# Side-chain swaps in a minibinder against a histidine kinase

The target is a histidine kinase from the Terrabacteria group, possibly a single domain of it.

Target sequence: MKVRVETIADLNETEIVVRCPERDEEVERVVSALGFFEKAVMARKDGRTFRIPPADIYYFEAVDDKTYVCLRKDVCETTMRLYEIESLFRGSTFLRVNRNTIVDAAKIRSFKSALNGRMEARLENGEAIEISRAYVSALKLMLGGRGK

Starting minibinder: NLEFSFKYKNERDLLESLDKILQEVIEELEEMIKSGDEEEKREAKELAREAKQAKKKVKKLLASPNVSEQDVQQVKLQAIIIMLDLAILMAKQ

Modelled complex:
């Protein structure tokens, strides 16, 4: 594998380009390692792979063994599982709020009560996320809550 | 019955909103301490302690000339956890 660095004076940000004849497991491991190093999520949409900064992510949602990365207006797919996402973002504003959802608490605009002890979090893009009563204790453990 | 809204014009407005929200949470918990059974009183006292600690952090950040975005988001997260706990306590009634 060759590594080349080019200095281009008019770039607004550093780019990493992986040129490969085929997108095999070795290439996927390199791409994943770059995302982990930069604390970013690699996600796919329409056959293209994007590096998604954590600040752009509103929530992750697991549906039928797939994990979706939900942005302000877009949805992408990641190969990361929710437990891997929790590990990557430990100590951050990302919270697991029900069995299938990890939300960025920095994106929460409001809370309100819902039926049966559930809560609704309204996000800054207008979306609503259900917060399961059963997950409150787990959230406290992950964030150094009451048990510490 | 619970609804909280965060202001988000700038970090100072968010901190001021958190200070008000935490004060409301503390007042609600103090009412529960006066009227709850022994288990509810214990839980409400612990949560009130957590809310007062969070409010103290918010006041320190409001007094500071140099406030990082990370510190502000961490205290917002702490406040969210406290409000979730309050909602659970209120649902037990």
């Amino acid at each position: 594998m060759k590594v080349r660095v080019e200095t281009i004076a008019d770039l607004n940000e550093t780019e990493i380009v992986v040129r490969c004849p085929e997108r095999d497991e070795e290439v996927e491991r390199v791409v994943s390692a770059l995302g982990f190093f930069e604390k970013a999520v690699m996600a796919r949409k329409d056959g293209r792979t994007f590096r998604i900064p954590p600040a752009d992510i509103y929530y992750f949602e697991a549906v039928d063994d797939k994990t979706y990365v939900c942005l302000r207006k877009d949805v992408c797919e990641t190969t990361m599982r929710l437990y891997e996402i929790e590990s990557l973002f430990r100590g951050s504003t990302f919270l697991r709020v029900n069995r299938n959802t990890i939300v960025d608490a920095a994106k929460i605009r409001s809370f309100k009560s819902a039926l049966n002890g559930r809560m609704e979090a309204r996000l800054e893009n207008g979306e609503a996320i259900e917060i399961s009563r059963a997950y409150v204790s787990a959230l406290k453990l992950m964030l150094g809550g009451r048990g510490k | 019955n619970l609804e909280f809204s965060f202001k988000y014009k700038n970090e100072r407005d968010l901190l001021e909103s958190l200070d008000k929200i935490l004060q409301e949470v503390i007042e609600e918990l103090e009412e529960m301490i006066k009227s709850g059974d022994e288990e509810e009183k214990r839980e409400a006292k612990e949560l009130a302690r957590e809310a007062k600690q969070a409010k103290k952090k918010v006041k320190k950040l409001l007094a500071s000339p140099n406030v990082s975005e990370q510190d502000v988001q961490q205290v917002k997260l702490q406040a969210i956890i406290i409000m979730l706990d309050l909602a659970i306590l209120m649902a037990k009634q």

All structures and binding changes described here are computed predictions, not measurements.

## 1. Asp85→Leu + Ile88→Phe

The candidate under evaluation is Asp85→Leu + Ile88→Phe, and it is predicted to bind more tightly than the starting design. The start has no reliable placement on the target, so there are no earlier contacts to compare.

Both swaps lie in the binder's third helix. Leu85 rests against target Lys140. Phe88 fits among target Met119, Ile131, Ser132, Arg133 and Val136, and its backbone hydrogen-bonds to Arg133. Replacing a charge with leucine and adding a broad ring plausibly suits this largely nonpolar surface, although neither swap is isolated. The pair becomes the running best.

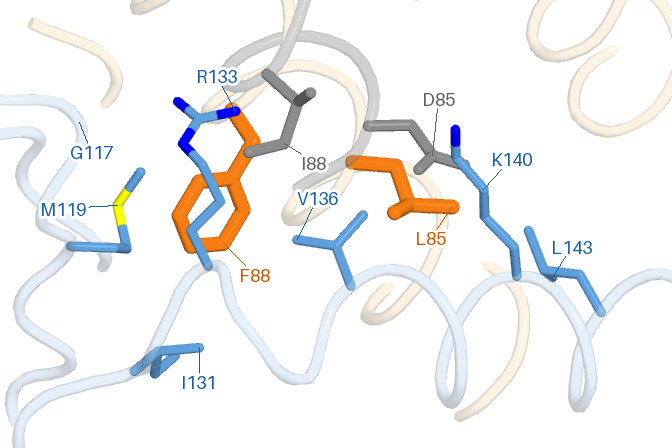
Asp85→Leu + Ile88→Phe near target Met119, Ile131, Arg133, Val136 and Lys140, with old side chains in gray, new ones in orange and target residues in blue. These views use one predicted model apiece and draw its polar contacts as dashes; a bond that most other predictions lack is treated as absent in the text.

## 2. Gln73→Asp + Ile80→Val

Against the running best, Gln73→Asp + Ile80→Val is predicted to make a better binder. In the third helix, Gln73 grazes target Thr93 and Ala106, whereas Asp73 grazes only Thr93. Ile80 lies against target Ala105, and the smaller Val80 meets target Phe111.

Elsewhere, binder Phe6 gains contact with target Ile108 and Arg109, and binder Tyr8 hydrogen-bonds to target Glu124. The shorter side chains may let the binder settle closer, but the credit cannot be divided. Both swaps are carried forward.

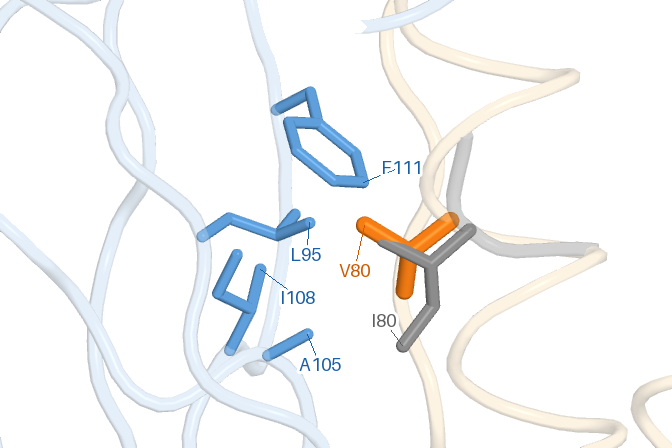
Ile80→Val with target Leu95, Ala105, Ile108 and Phe111.

## 3. Met83→Ile

The predicted consequence of Met83→Ile is strengthened binding. Old and new side chains both sit against target Phe111 from the third helix, so the contacts alone do not explain the gain. The more rigid isoleucine may give up less freedom on meeting the ring. Ile83 joins the running best.

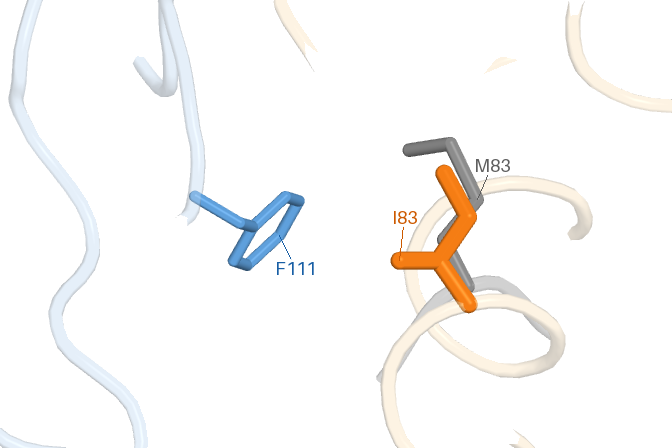
Met83→Ile beside target Phe111.

## 4. Lys76→Phe

For Lys76→Phe, the prediction amounts to a large setback. Lys76, in the third helix, touches target Ala106 and hydrogen-bonds to the backbone of target Ala106 and Ile108. Phenylalanine keeps the touch but cannot donate those bonds, which probably accounts for much of the loss.

Although binder Asp73 gains contact with target Thr93, binder Phe6 parts from target Ile108 and binder Leu84 from target Met119. Lys76 is retained.

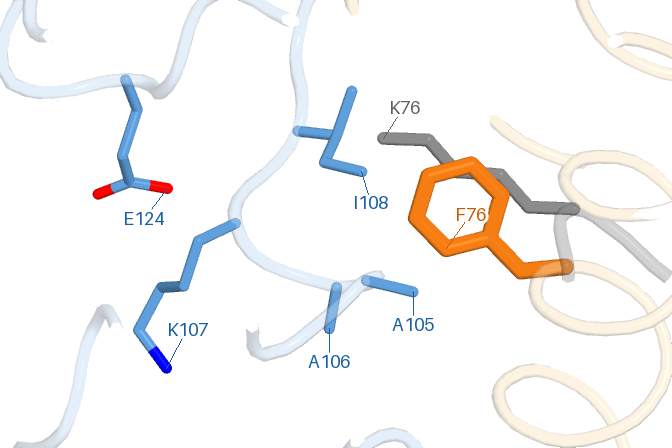
Lys76→Phe with target Ala106, Lys107, Ile108 and Glu124.

## 5. Leu77→Arg + Lys92→Gln

If Leu77→Arg + Lys92→Gln is introduced, binding is expected to stay about the same. Both positions belong to the third helix. Arg77 preserves the leucine's contacts with target Thr93 and Leu95 and adds a hydrogen bond to the backbone of target Ser92. Binder residue 92 only brushes target Arg133 in either form, and binder Leu85 gains contact with target Leu143.

The new bond may merely repay the cost of drawing a charge out of water. Neither swap is kept.

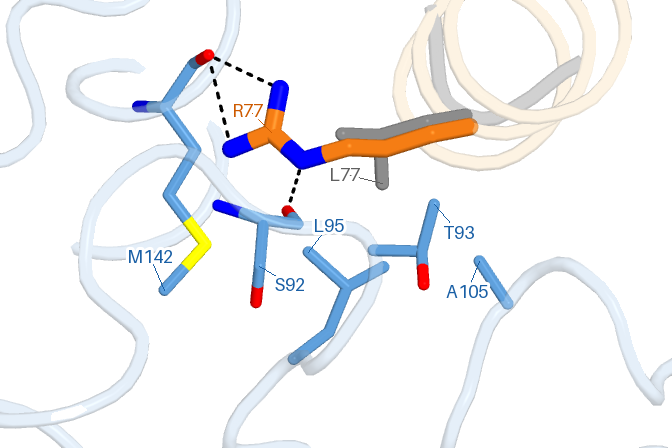
Leu77→Arg with target Ser92, Thr93, Leu95 and Ala105.

## 6. Glu3→Met

In silico, the affinity of the Glu3→Met candidate is on par with the running best. Glu3, in the binder's first strand, lies along target Lys112, while methionine only skims that residue and target Phe111. This side chain appears to contribute little, and Glu3 stays.

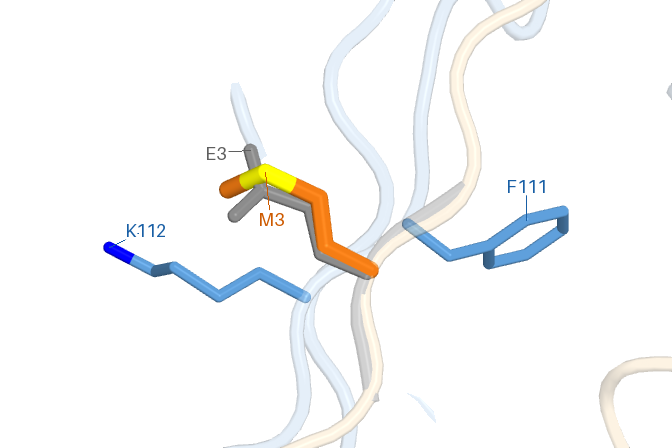
Glu3→Met near target Phe111 and Lys112.

## 7. Val80→Lys + Ile81→Tyr

Here the candidate is Val80→Lys + Ile81→Tyr, and it is predicted to bind far more loosely than the running best. Before the swaps, these third-helix neighbours occupy nonpolar ground: Val80 against target Ala105 and Phe111, and Ile81 against target Leu95, Leu139, Met142 and Leu143.

Afterwards the binder has no dependable placement. A buried charge, an oversized ring or both could be responsible. The pair is discarded.

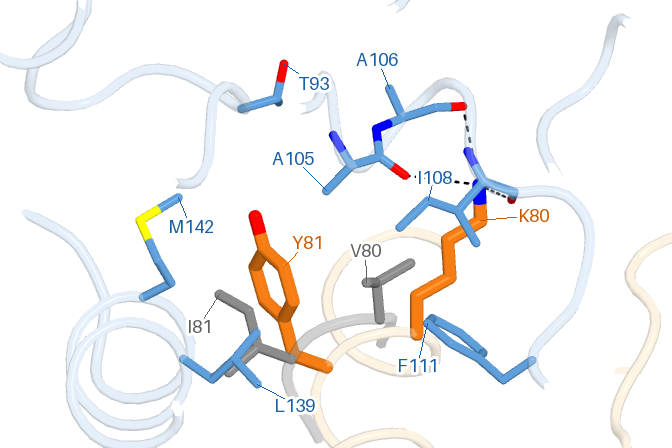
Val80→Lys + Ile81→Tyr with target Ala105, Phe111, Leu139 and Met142.

## 8. Ile81→Arg

Relative to the running best, Ile81→Arg is predicted to leave a much poorer binder. Arginine keeps contact with target Leu139 but gives up Leu95, Met142 and Leu143. The disturbance spreads along the third helix: binder Ile82 loses target Leu143, and binder Leu84 and Phe88 lose target Met119, although binder Leu85 picks up Leu143.

Together with the tyrosine-bearing candidate, this suggests that the hollow needs a compact, nonpolar side chain. Ile81 remains.

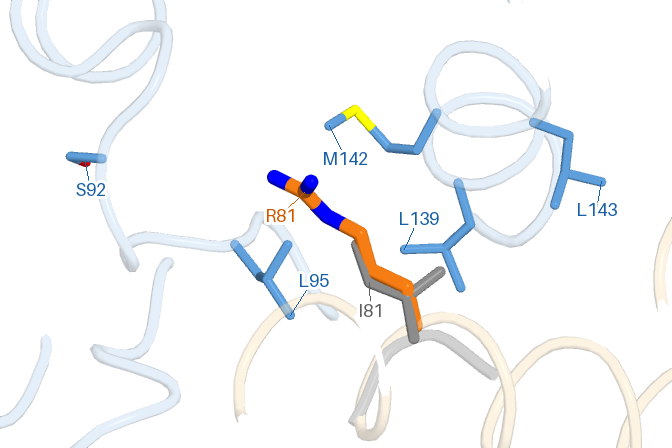
Ile81→Arg with target Leu95, Leu139, Met142 and Leu143.

## 9. Phe6→Ile

The computed consequence of Phe6→Ile is weakened binding. In the first strand, Phe6 forms a backbone-to-backbone hydrogen bond with target Arg109, while its ring covers target Ile108, Arg109 and Phe111. Isoleucine preserves the bond but loses the packing, presumably because it lacks the ring's reach.

Binder Leu84 also loses target Met119, and a new hydrogen bond between binder Gln74 and target Arg146, involving the backbone, does not compensate. Phe6 is kept.

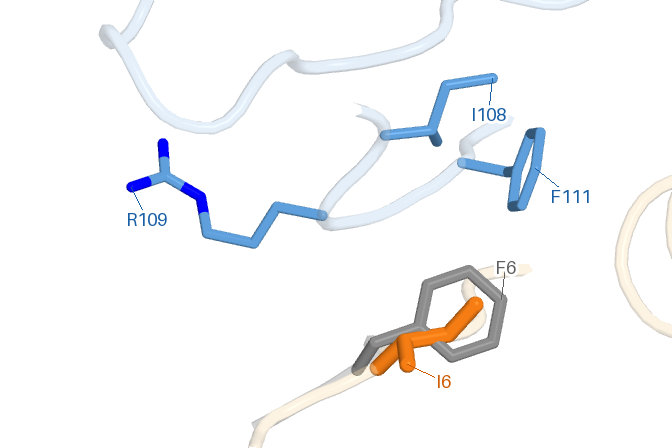
Phe6→Ile with target Ile108, Arg109 and Phe111.

## 10. Leu84→Ile

In summary, Leu84→Ile is a predicted improvement. Either isomer reaches from the third helix to target Phe111, Met119, Ile131 and Leu139, and neighbouring binder Leu85 even loses contact with Leu139. The contacts therefore leave the gain unexplained, though branching nearer the backbone may fit this hydrophobic site better. Ile84 enters the running best.

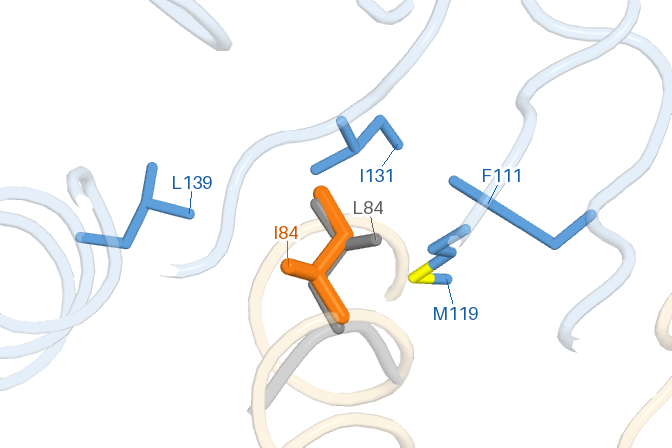
Leu84→Ile among target Phe111, Met119, Ile131 and Leu139.

## 11. Phe4→Tyr + Leu77→Lys + Ala87→Gly

If the binder takes on Phe4→Tyr + Leu77→Lys + Ala87→Gly, binding is expected to improve. Tyr4 keeps the first strand's backbone hydrogen bond with target Phe111. In the third helix, Lys77 retains contact with target Thr93 and Leu95, reaches target Ala105 and hydrogen-bonds to the backbone of target Ser92. Gly87 has only slight contact with target Met119, against which the alanine rests. Binder Lys76 also gains a salt bridge to target Glu124.

Lysine's nonpolar stem and polar tip seem suited to position 77. However, the arginine-bearing candidate bonds to the same backbone without a predicted gain, and no swap here is isolated. All three are carried forward.

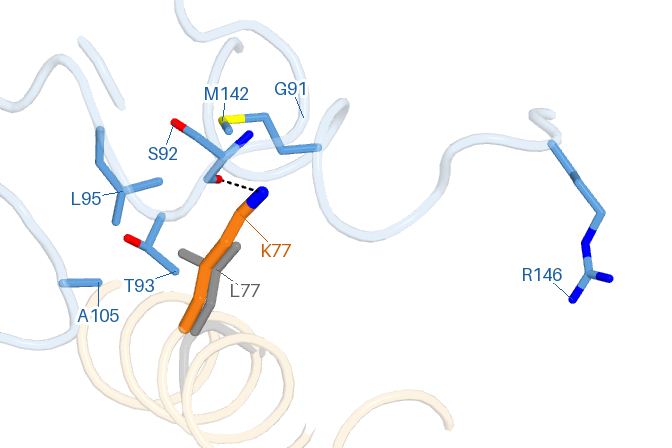
Leu77→Lys with target Ser92, Thr93, Leu95 and Ala105.

## 12. Lys34→Arg + Glu50→Leu

The modelled affinity of Lys34→Arg + Glu50→Leu is level with the running best. Binder residue 34, in the first helix, makes no lasting target contact in either form. In the second helix, Leu50 meets target Leu143 just as the glutamate does.

Binder Gln78 gains contact with Leu143, while binder Glu43 loses its salt bridge to target Lys140, and these changes may cancel. Neither swap is adopted.

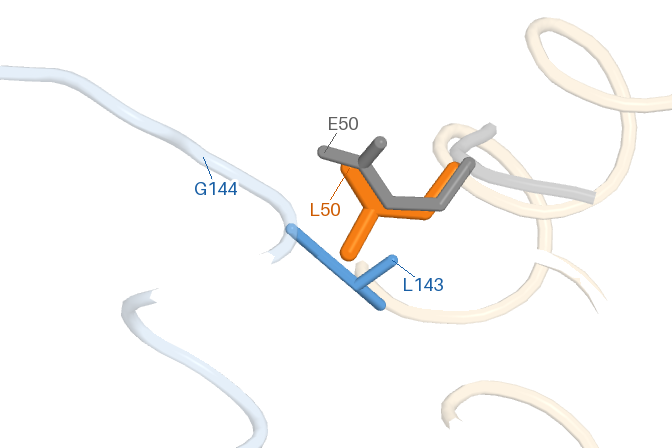
Glu50→Leu near target Leu143 and Gly144.

## 13. Gln78→Leu

With Gln78→Leu under evaluation, the binder is predicted to hold the target about as tightly as the running best. Both side chains make only glancing contact with target Leu143 from the third helix. Added hydrophobicity probably brings little where so little surface is buried, and Gln78 stays.

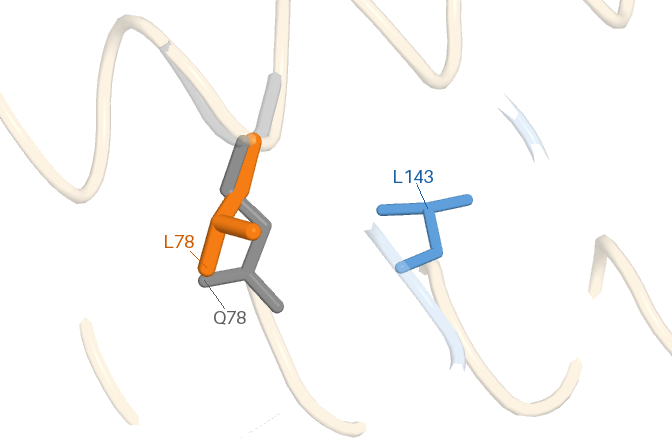
Gln78→Leu beside target Leu143.

## 14. Leu2→Ser + Phe88→Gln

Compared with the running best, Leu2→Ser + Phe88→Gln is predicted to give a far poorer binder. Leu2, in the loop before the first strand, hydrogen-bonds through its backbone to target Ser113. Ser2 loses this bonding and merely skirts target Phe111, Lys112 and Ser113.

In the third helix, Gln88 keeps contact with target Val136 but loses Met119, Ile131, Ser132 and Arg133, including the hydrogen bond to Arg133. Binder Ala91 newly meets target Gly117. Losing the ring is a plausible cause of the decline, but the loosened chain end may share the blame. Both swaps are dropped.

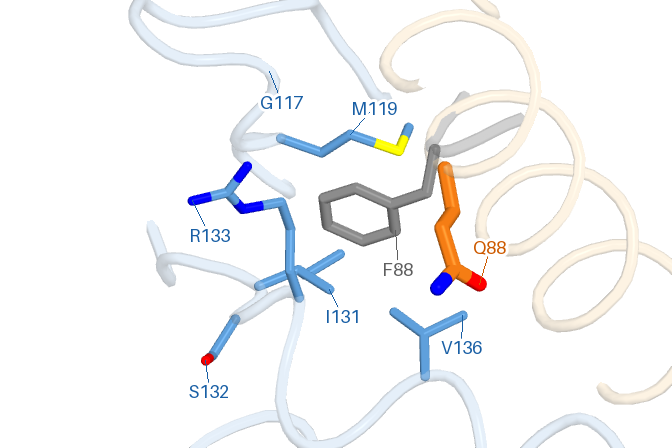
Phe88→Gln with target Met119, Ile131, Ser132, Arg133 and Val136.

## 15. Asp73→Val

The expected consequence of Asp73→Val is preserved binding. In the running best, Asp73 of the third helix now rests on target Ala106. Valine does the same and adds target Thr93. The position seems to accept a small side chain of either polarity, and Asp73 remains.

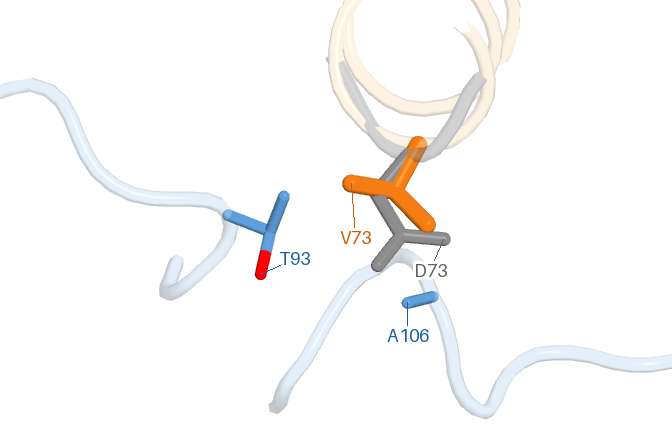
Asp73→Val with target Thr93 and Ala106.

## The resulting design

The best design overall is candidate 11, which carries Phe4→Tyr + Gln73→Asp + Leu77→Lys + Ile80→Val + Met83→Ile + Leu84→Ile + Asp85→Leu + Ala87→Gly + Ile88→Phe. It is predicted to bind far better than the start, and its interface is modelled with confidence.

Final sequence: NLEYSFKYKNERDLLESLDKILQEVIEELEEMIKSGDEEEKREAKELAREAKQAKKKVKKLLASPNVSEQDVDQVKKQAVIIIILLGFLMAKQ

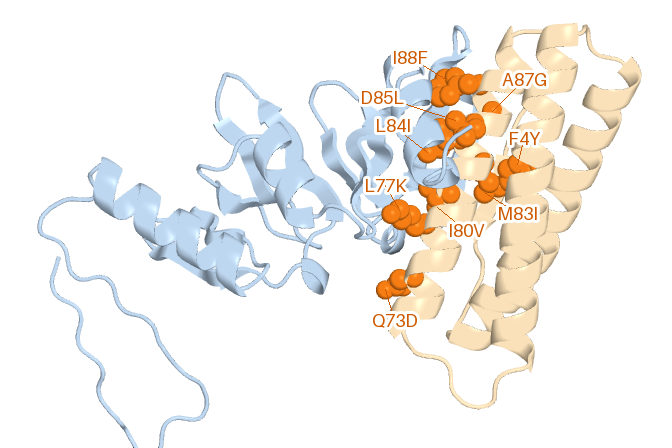
The whole final complex, with the target in pale blue, the binder in pale orange and the side chains that differ from the start as orange spheres.

## What this target asks of a binder

The predictions favor a nonpolar face on the binder's third helix. Compact, branched side chains suit it: Val80 and Ile83 at target Phe111, Ile81 among target Leu95, Leu139 and Leu143, and Ile84 between target Phe111, Met119, Ile131 and Leu139. Binder Leu85 and the ring of Phe88 extend this face toward target Val136, Lys140 and Arg133.

Alongside the helix, they favor backbone pairing of binder residues 2, 4 and 6 with target Ser113, Phe111 and Arg109, respectively, with an aromatic ring at position 6. The polar rim calls for hydrogen-bond donors, above all binder Lys76, which engages the backbone of target Ala106 and Ile108 and the charge of Glu124. Binder Lys77 fits beside target Ser92, though its individual contribution is uncertain.

The predictions disfavor a charge at binder position 81, a nonpolar ring in place of Lys76 and loss of the ring at position 6. Paired swaps also caution against charged or bulky residues at 80 and 81, and polar ones at 2 and 88. Making peripheral positions such as 3, 50, 73 and 78 more hydrophobic brings no predicted benefit in the candidates tried.